Engineer: The target is a RidA family protein from Pseudoalteromonas prydzensis, with this sequence: MSGITSEETTFEKQIDDIYSTIKKILADYNVGTDAIVKEVIFTTDIEKLKAFIPTRKAHFSDKYPSSSWVEVKRLWSKSHLLEVEVVVVLP

The starting minibinder is: SRLLTISIPPYDDPDDPDPDVDPVVILREYDEDGVTVLKQTDLLFDKNGNFLRRRERRFDANGRLIQ

Modelled complex:
């Protein structure tokens, strides 16, 4: 039996929502994701973050920031499966 | 060049308590010295992901709020 569970669908959606929001912010500053130099990802499930690497990578070009991934027991909101913080260099 | 940081801290503002906000997205723009925050933008969302409101604060070179 295979298929995406409700939790896995929610995890993937949260990845897409977070990076779409970051990309919209970056566009307001006339930069793309290649301007991100550092990233920290906090997640309640690091194995799921690993499983959805292709989903995350689809938001970047061929340049990736220095990124640290940290598993935590919980995030501020119980519904949050991951949170992403970034440092951006503007021209 | 200048730094911009984007973070998603817990929303806890004693001057504007709002239990419906989750999350807040905070953007900080820094002076060329990399230390002095010149502008902070807060994007407030509800638990369903709907955008609620935007707040901006600007600071002078000494870190004093100017709007």
């Amino acid at each position: 039996m295979s298929g995406i569970t409700s939790e896995e669908t929610t995890f993937e959606k949260q990845i897409d929502d977070i990076y779409s929001t970051i990309k919209k912010i970056l566009a307001d500053y006339n930069v793309g994701t290649d301007a991100i130099v550092k990233e920290v990802i906090f997640t309640t499930d690091i194995e799921k973050l690993k499983a959805f690497i292709p989903t995350r990578k689809a938001h970047f070009s061929d340049k990736y920031p220095s990124s640290s991934w940290v598993e935590v027991k919980r995030l501020w909101s119980k519904s949050h499966l991951l949170e992403v913080e970034v440092v951006v260099v503007l021209p | 060049s200048r730094l911009l940081t984007i973070s998603i801290p817990p929303y806890d503002d004693p001057d504007d308590p709002d239990p419906d906000v989750d999350p807040v997205v905070i953007l900080r723009e820094y002076d060329e010295d990399g230390v002095t925050v010149l502008k902070q933008t807060d994007l407030l969302f509800d638990k369903n992901g709907n955008f609620l409101r935007r707040r901006e604060r600007r600071f002078d070179a000494n870190g004093r709020l100017i709007q």

Analyst: The structures and binding effects here may be plausible, but all are computed and none is measured.

Engineer: What does Ile6Trp+Glu29Trp do to the binder?

Analyst: It ranks far lower than the starting design, which remains the baseline. Ile6, in the binder's first strand, lies against target Ile22 and Ile25 and forms a backbone hydrogen bond with Val86. Glu29, in the second strand, hydrogen-bonds to target Tyr29. The mutant has no reliably predicted pose. Tryptophan may be too bulky at either site, but the two effects can't be separated.

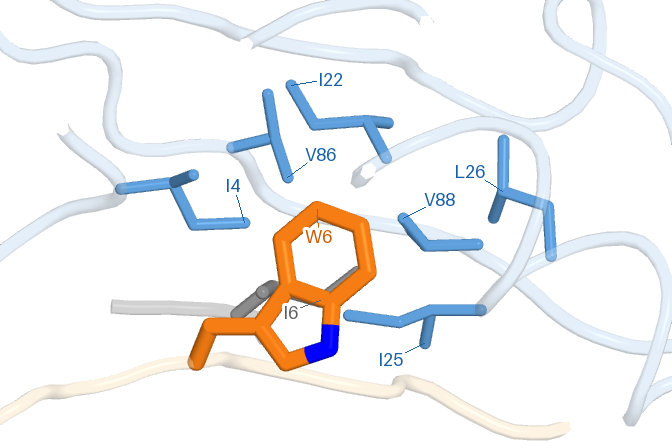
Ile6Trp near target Ile22, Ile25 and Val86, with the old side chain gray, the new one orange and target residues blue. Dashes in these pictures mark polar contacts in a single prediction; the discussion ignores those that don't recur across predictions.

Engineer: What about Ile8Leu+Asp22Lys?

Analyst: That mutant ranks lower. Binder Ile8 only grazes target residues 83 to 85, whereas Leu8 nestles against Ile18, Thr21 and Ile22 and pairs its backbone with Val84. But Lys22 loses the hydrogen bonds that Asp22 makes from the second strand to target Ser77 and His80. Binder Pro9 picks up His80, while Pro10 leaves Trp76. The losses may outweigh the new hydrophobic contacts.

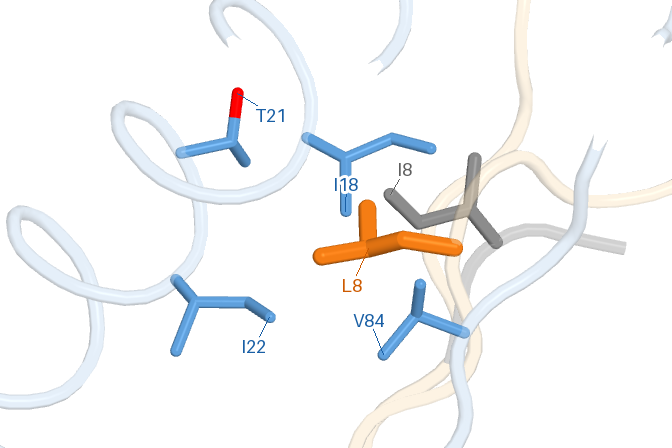
Ile8Leu with target Ile18, Thr21, Ile22 and Val84, the old binder overlaid on the new pose.

Engineer: And Ile6Thr+Asp22Asn?

Analyst: It falls far lower, with no dependable placement on the target. Threonine keeps isoleucine's branching but brings a hydroxyl to a hydrophobic patch, and asparagine removes the charge beside target His80. Either could contribute.

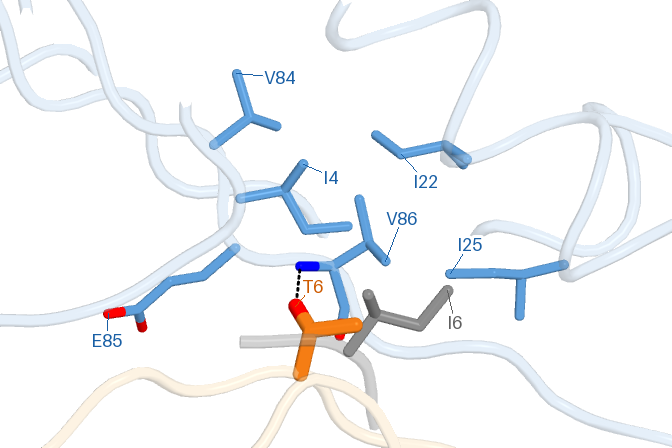
Ile6Thr beside target Ile22, Ile25 and Val86.

Engineer: How does Leu4Ile fare?

Analyst: It ranks lower. Both residues, in the binder's first strand, touch target Tyr29, Val88 and Leu90 and keep a backbone hydrogen bond to Val88. Binder Leu27 even gains contact with Tyr29. The contacts don't explain the drop, though branching closer to the backbone may fit this spot less well.

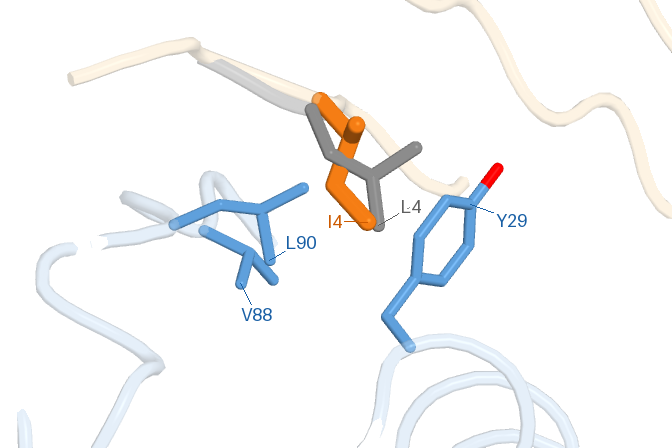
Leu4Ile among target Tyr29, Val88 and Leu90.

Engineer: What happens with Ser7Ala+Pro9Arg?

Analyst: This one ranks higher and becomes the baseline. Binder Ala7 rests against target Glu85, as serine does. Pro9 has no lasting target contact, and Arg9 just brushes Glu85. Arginine may help by bringing positive charge near an acidic surface, or by restoring the backbone NH that proline lacks in a strand. This pair alone can't show which change matters.

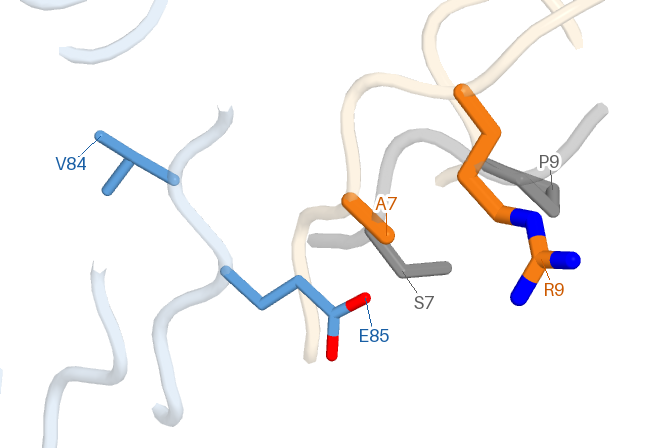
Ser7Ala+Pro9Arg alongside target Val84 and Glu85.

Engineer: What about Leu3Glu+Glu29Tyr?

Analyst: The pair ranks lower. Binder Leu3 covers target Val89, but glutamate only skims Val87 to Val89. The binder's new tyrosine reaches target Leu90 and gives up Glu29's hydrogen bond to target Tyr29. Binder Leu43 also loses Ile25. Charge beside the valines and the missing hydrogen bond are both plausible costs.

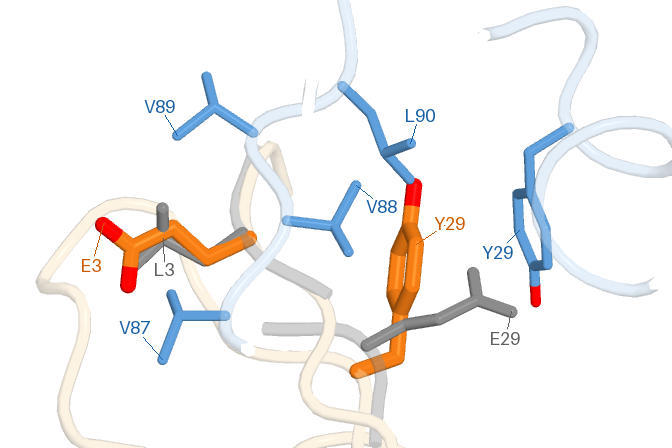
Leu3Glu+Glu29Tyr with target Tyr29, Val89 and Leu90.

Engineer: And Glu29Asp+Leu43Ile?

Analyst: It ranks about level, so the baseline stands. Binder Asp29 still touches target Tyr29 and hydrogen-bonds to it, so a shorter acid appears to serve. In the binder's third strand, Ile43 drops leucine's contact with target Ile25, suggesting that this contact is dispensable.

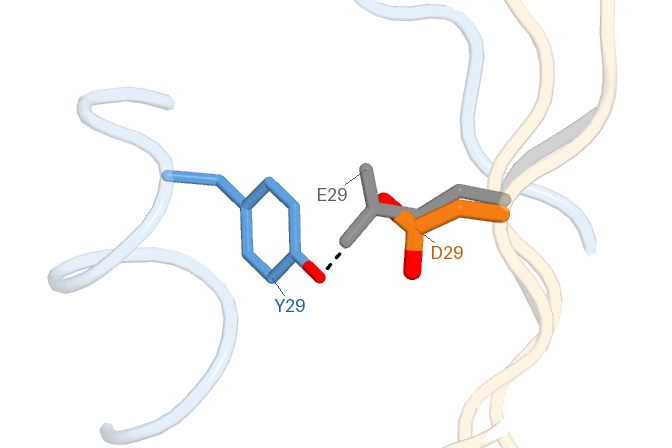
Glu29Asp next to target Tyr29.

Engineer: Where does Leu4Gln land?

Analyst: Far lower, and in a different pose. Binder Leu4 sits among target Tyr29, Val88 and Leu90. Glutamine retains only Leu90, and its backbone hydrogen bond moves there from Val88. A polar amide probably can't hold the strand in place on this hydrophobic patch.

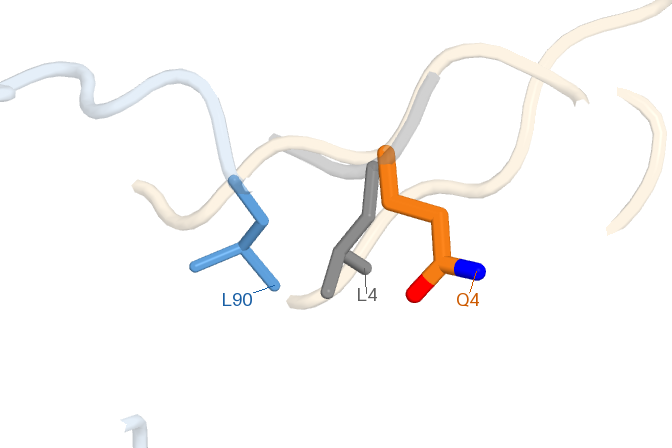
Leu4Gln by target Leu90, with the old binder overlaid on the new pose.

Engineer: What does Ala7Pro do?

Analyst: It ranks far lower, and the prediction can't settle on a bound arrangement. Binder Ala7 touches target Glu85 from within the strand that pairs with the target. Proline has no backbone NH and restricts the chain's shape, so it likely distorts that strand.

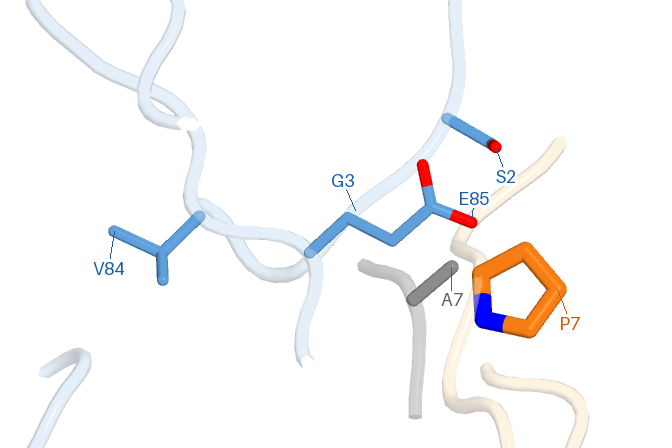
Ala7Pro near target Val84 and Glu85.

Engineer: How about Pro23Leu?

Analyst: The mutant ranks higher and takes over as the baseline. Pro23, in the binder's second strand, has no consistent contact, while leucine leans on target His80. Binder Arg9 also gains target Glu83, although Leu43 loses Ile25. Covering the histidine ring may help, as may freeing the strand from proline's constraint.

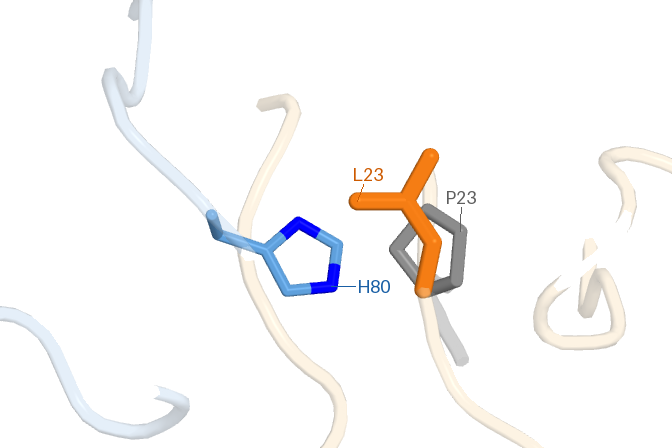
Pro23Leu beside target His80.

Engineer: And Asp12Tyr+Gln67Asn?

Analyst: That ranks higher, and both changes join the baseline. Position 12, in a binder loop, touches target Trp76 before and after, but an aromatic ring should suit tryptophan better than a carboxylate does. Position 67, at the binder's end, stays clear of the target, and binder Pro10 loses a contact with Glu83. Tyrosine is the likelier cause, though it isn't isolated.

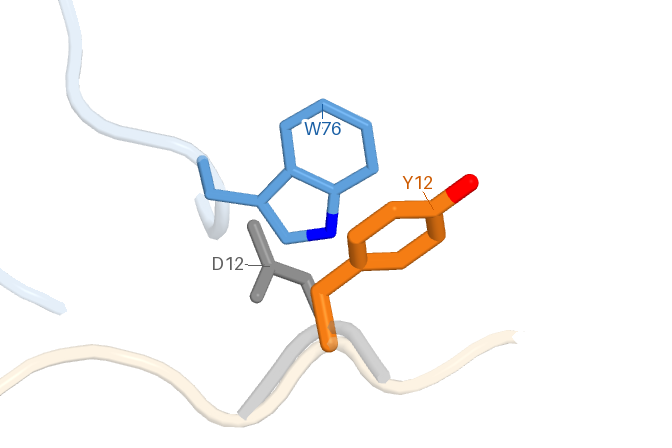
Asp12Tyr against target Trp76.

Engineer: What comes of Leu4Ser?

Analyst: It ranks far lower. As with glutamine, the binder adopts another pose, and its residue 4 leaves target Tyr29 and Val88 to touch and pair with Leu90. Small and polar, serine seems no better able to stand in for leucine.

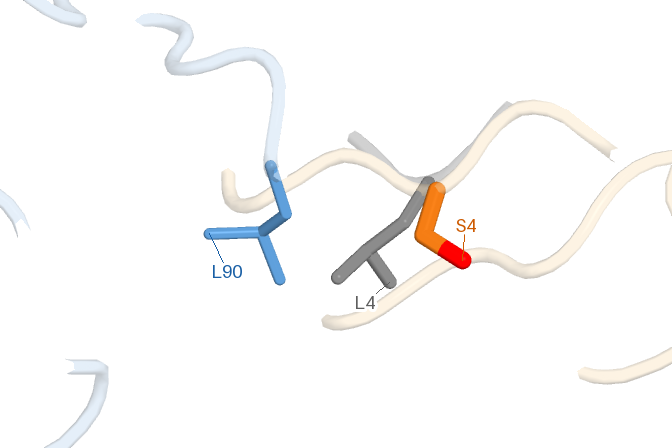
Leu4Ser at target Leu90, with the old binder superimposed on the new pose.

Engineer: What about Leu4Arg+Glu29Ala?

Analyst: This mutant drops far lower, also in a changed pose. Binder Arg4 abandons target Tyr29 and Val88, pairs with Leu90 and hydrogen-bonds to the backbone of Pro91. Ala29 loses glutamate's hydrogen bond to target Tyr29. The resemblance to the glutamine and serine mutants suggests that losing Leu4 could be enough, though alanine may add to the cost.

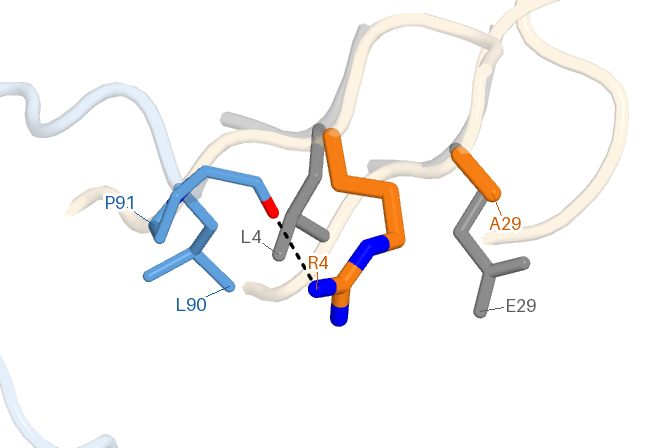
Leu4Arg+Glu29Ala with target Leu90 and Pro91, the old binder overlaid on the new pose.

Engineer: How does Leu3Phe+Asp22Gln compare?

Analyst: It ranks far lower. Binder Phe3 keeps leucine's contact with target Val89. Gln22, however, hardly reaches target His80, which Asp22 both touches and hydrogen-bonds to, and Pro10 regaining Glu83 doesn't make up the difference. The lost hydrogen bond is the visible suspect, but a poorly fitting phenylalanine can't be excluded.

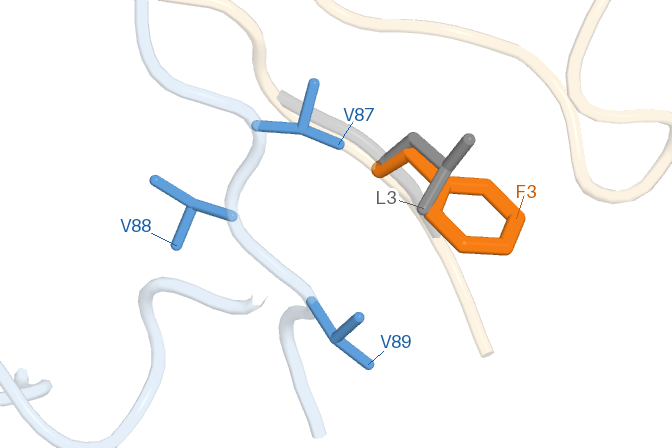
Leu3Phe over target Val87, Val88 and Val89.

Engineer: And Ile8Glu?

Analyst: Far lower, with a shifted pose. In the current baseline, binder Ile8 is seated against target Ile18, Thr21 and Ile22 and pairs its backbone with Val84. Glutamate instead meets the target's N-terminal residues, hydrogen-bonding to Ser2 and Thr5. Binder Arg9, Pro10 and Tyr12 lose target Glu83, His80 and Trp76, respectively. The cost of burying a charge against the helix probably drives the shift.

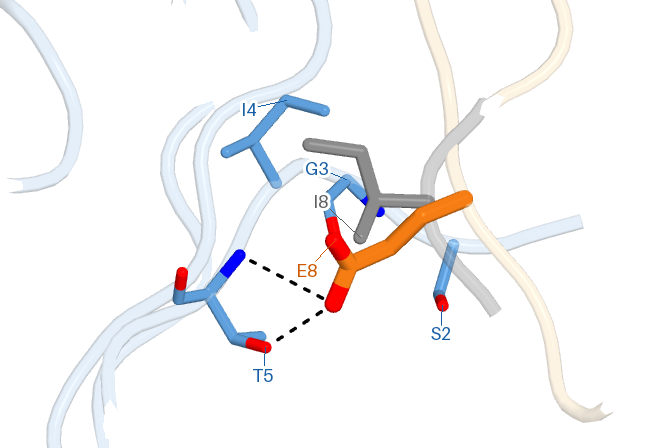
Ile8Glu with target Ser2, Gly3, Ile4 and Thr5, the old binder superimposed on the new pose.

Engineer: What does Pro10Asn+Tyr12Glu give?

Analyst: It ranks lower. Binder Asn10 keeps proline's contacts with target Trp76 and His80, reaches Ser77, and adds hydrogen bonds to His80 and Glu83. Glu12 still touches Trp76, but puts an acid back in place of the ring. Losing that ring or proline's rigidity may cost more than the added bonds return, since polar groups must give up water to form them.

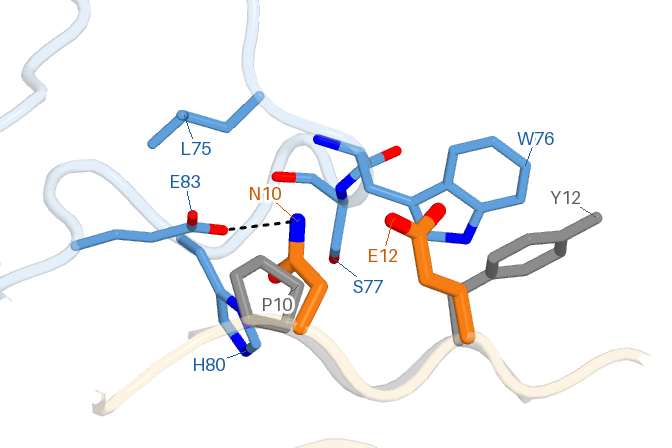
Pro10Asn+Tyr12Glu around target Trp76, Ser77, His80 and Glu83.

Engineer: What about Ala7Asn?

Analyst: The ranking is essentially unchanged, and the baseline keeps alanine. Binder Asn7 lies against target Glu85 just as Ala7 does, so there seems to be room for a modest polar side chain.

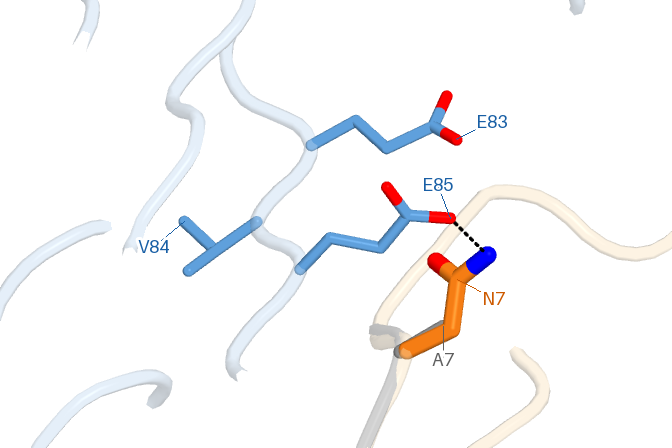
Ala7Asn alongside target Glu83, Val84 and Glu85.

Engineer: And Ala7Ser?

Analyst: It comes out about even, so alanine stays. Binder Ser7 hydrogen-bonds to target Glu85, where alanine simply touches it, without a clear benefit. Since this restores the starting residue, it suggests that Pro9Arg supplied the gain in their earlier pairing, although the design has changed since then.

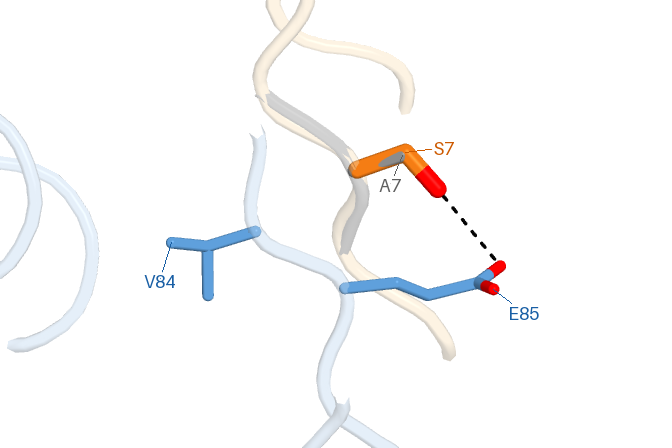
Ala7Ser next to target Val84 and Glu85.

Engineer: How does Asp22Asn do alone?

Analyst: It ranks lower. Binder Asn22 still hydrogen-bonds to target His80 but loses aspartate's close packing against it, while Pro10 gains Glu83. The shapes are so similar that the negative charge probably matters, which also fits the lysine and glutamine mutants. This drop is smaller than that of Ile6Thr+Asp22Asn, hinting that threonine carried its own cost in that earlier design.

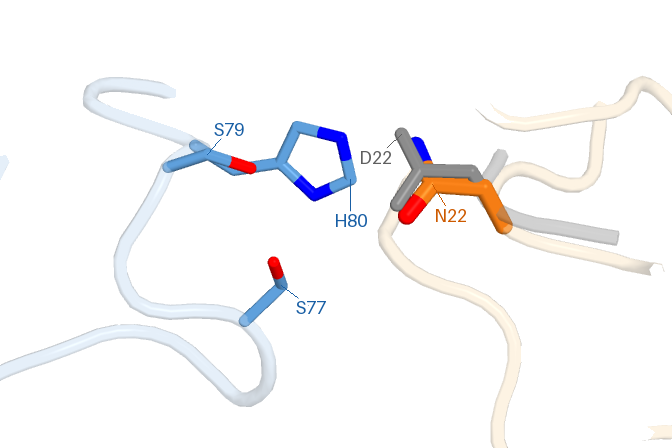
Asp22Asn near target Ser77, Ser79 and His80.

Engineer: Which design comes out best overall?

Analyst: The one carrying Ser7Ala+Pro9Arg+Asp12Tyr+Pro23Leu+Gln67Asn. It ranks far higher than the start, and its interface is predicted with confidence. Its sequence is: SRLLTIAIRPYYDPDDPDPDVDLVVILREYDEDGVTVLKQTDLLFDKNGNFLRRRERRFDANGRLIN

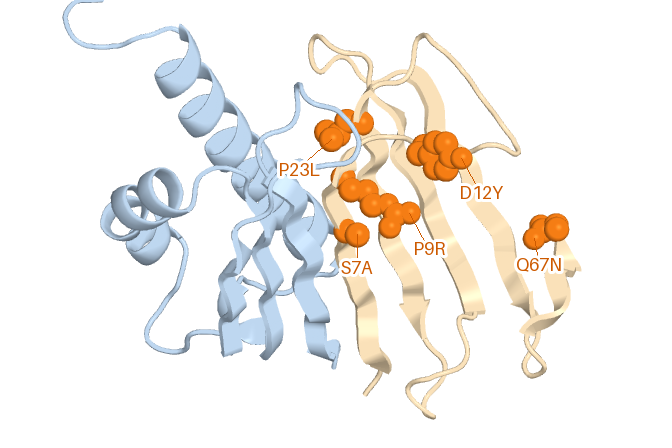
The final complex, with the target pale blue, the binder pale orange and side chains that differ from the start as orange spheres.

Engineer: What does this target want from a binder?

Analyst: The predictions favor a strand laid along the target's own, with binder residues 2, 4, 6 and 8 pairing their backbones with target Leu90, Val88, Val86 and Val84. Aliphatic side chains anchor it: Leu4 against target Tyr29, Val88 and Leu90, Ile6 against Ile25 and Val86, and Ile8 against Ile18, Thr21 and Ile22. Position 4 prefers leucine even to isoleucine. Binder Leu3 covers target Val89, while position 7 accepts alanine, serine or asparagine.

Beyond that core, the favored binder has Arg9 near target Glu83, Pro10 and Tyr12 on Trp76, and Asp22 and Leu23 at His80. Either glutamate or aspartate at binder position 29 can hydrogen-bond to target Tyr29. The preferences at positions 3, 6, 10, 12 and 29 are less certain because they rest on paired changes.

The predictions argue against polar or charged residues at the aliphatic anchors, proline at position 7, and loss of the acid at position 22. Extra hydrogen bonds alone are not expected to strengthen binding, especially when they come at the expense of hydrophobic fit.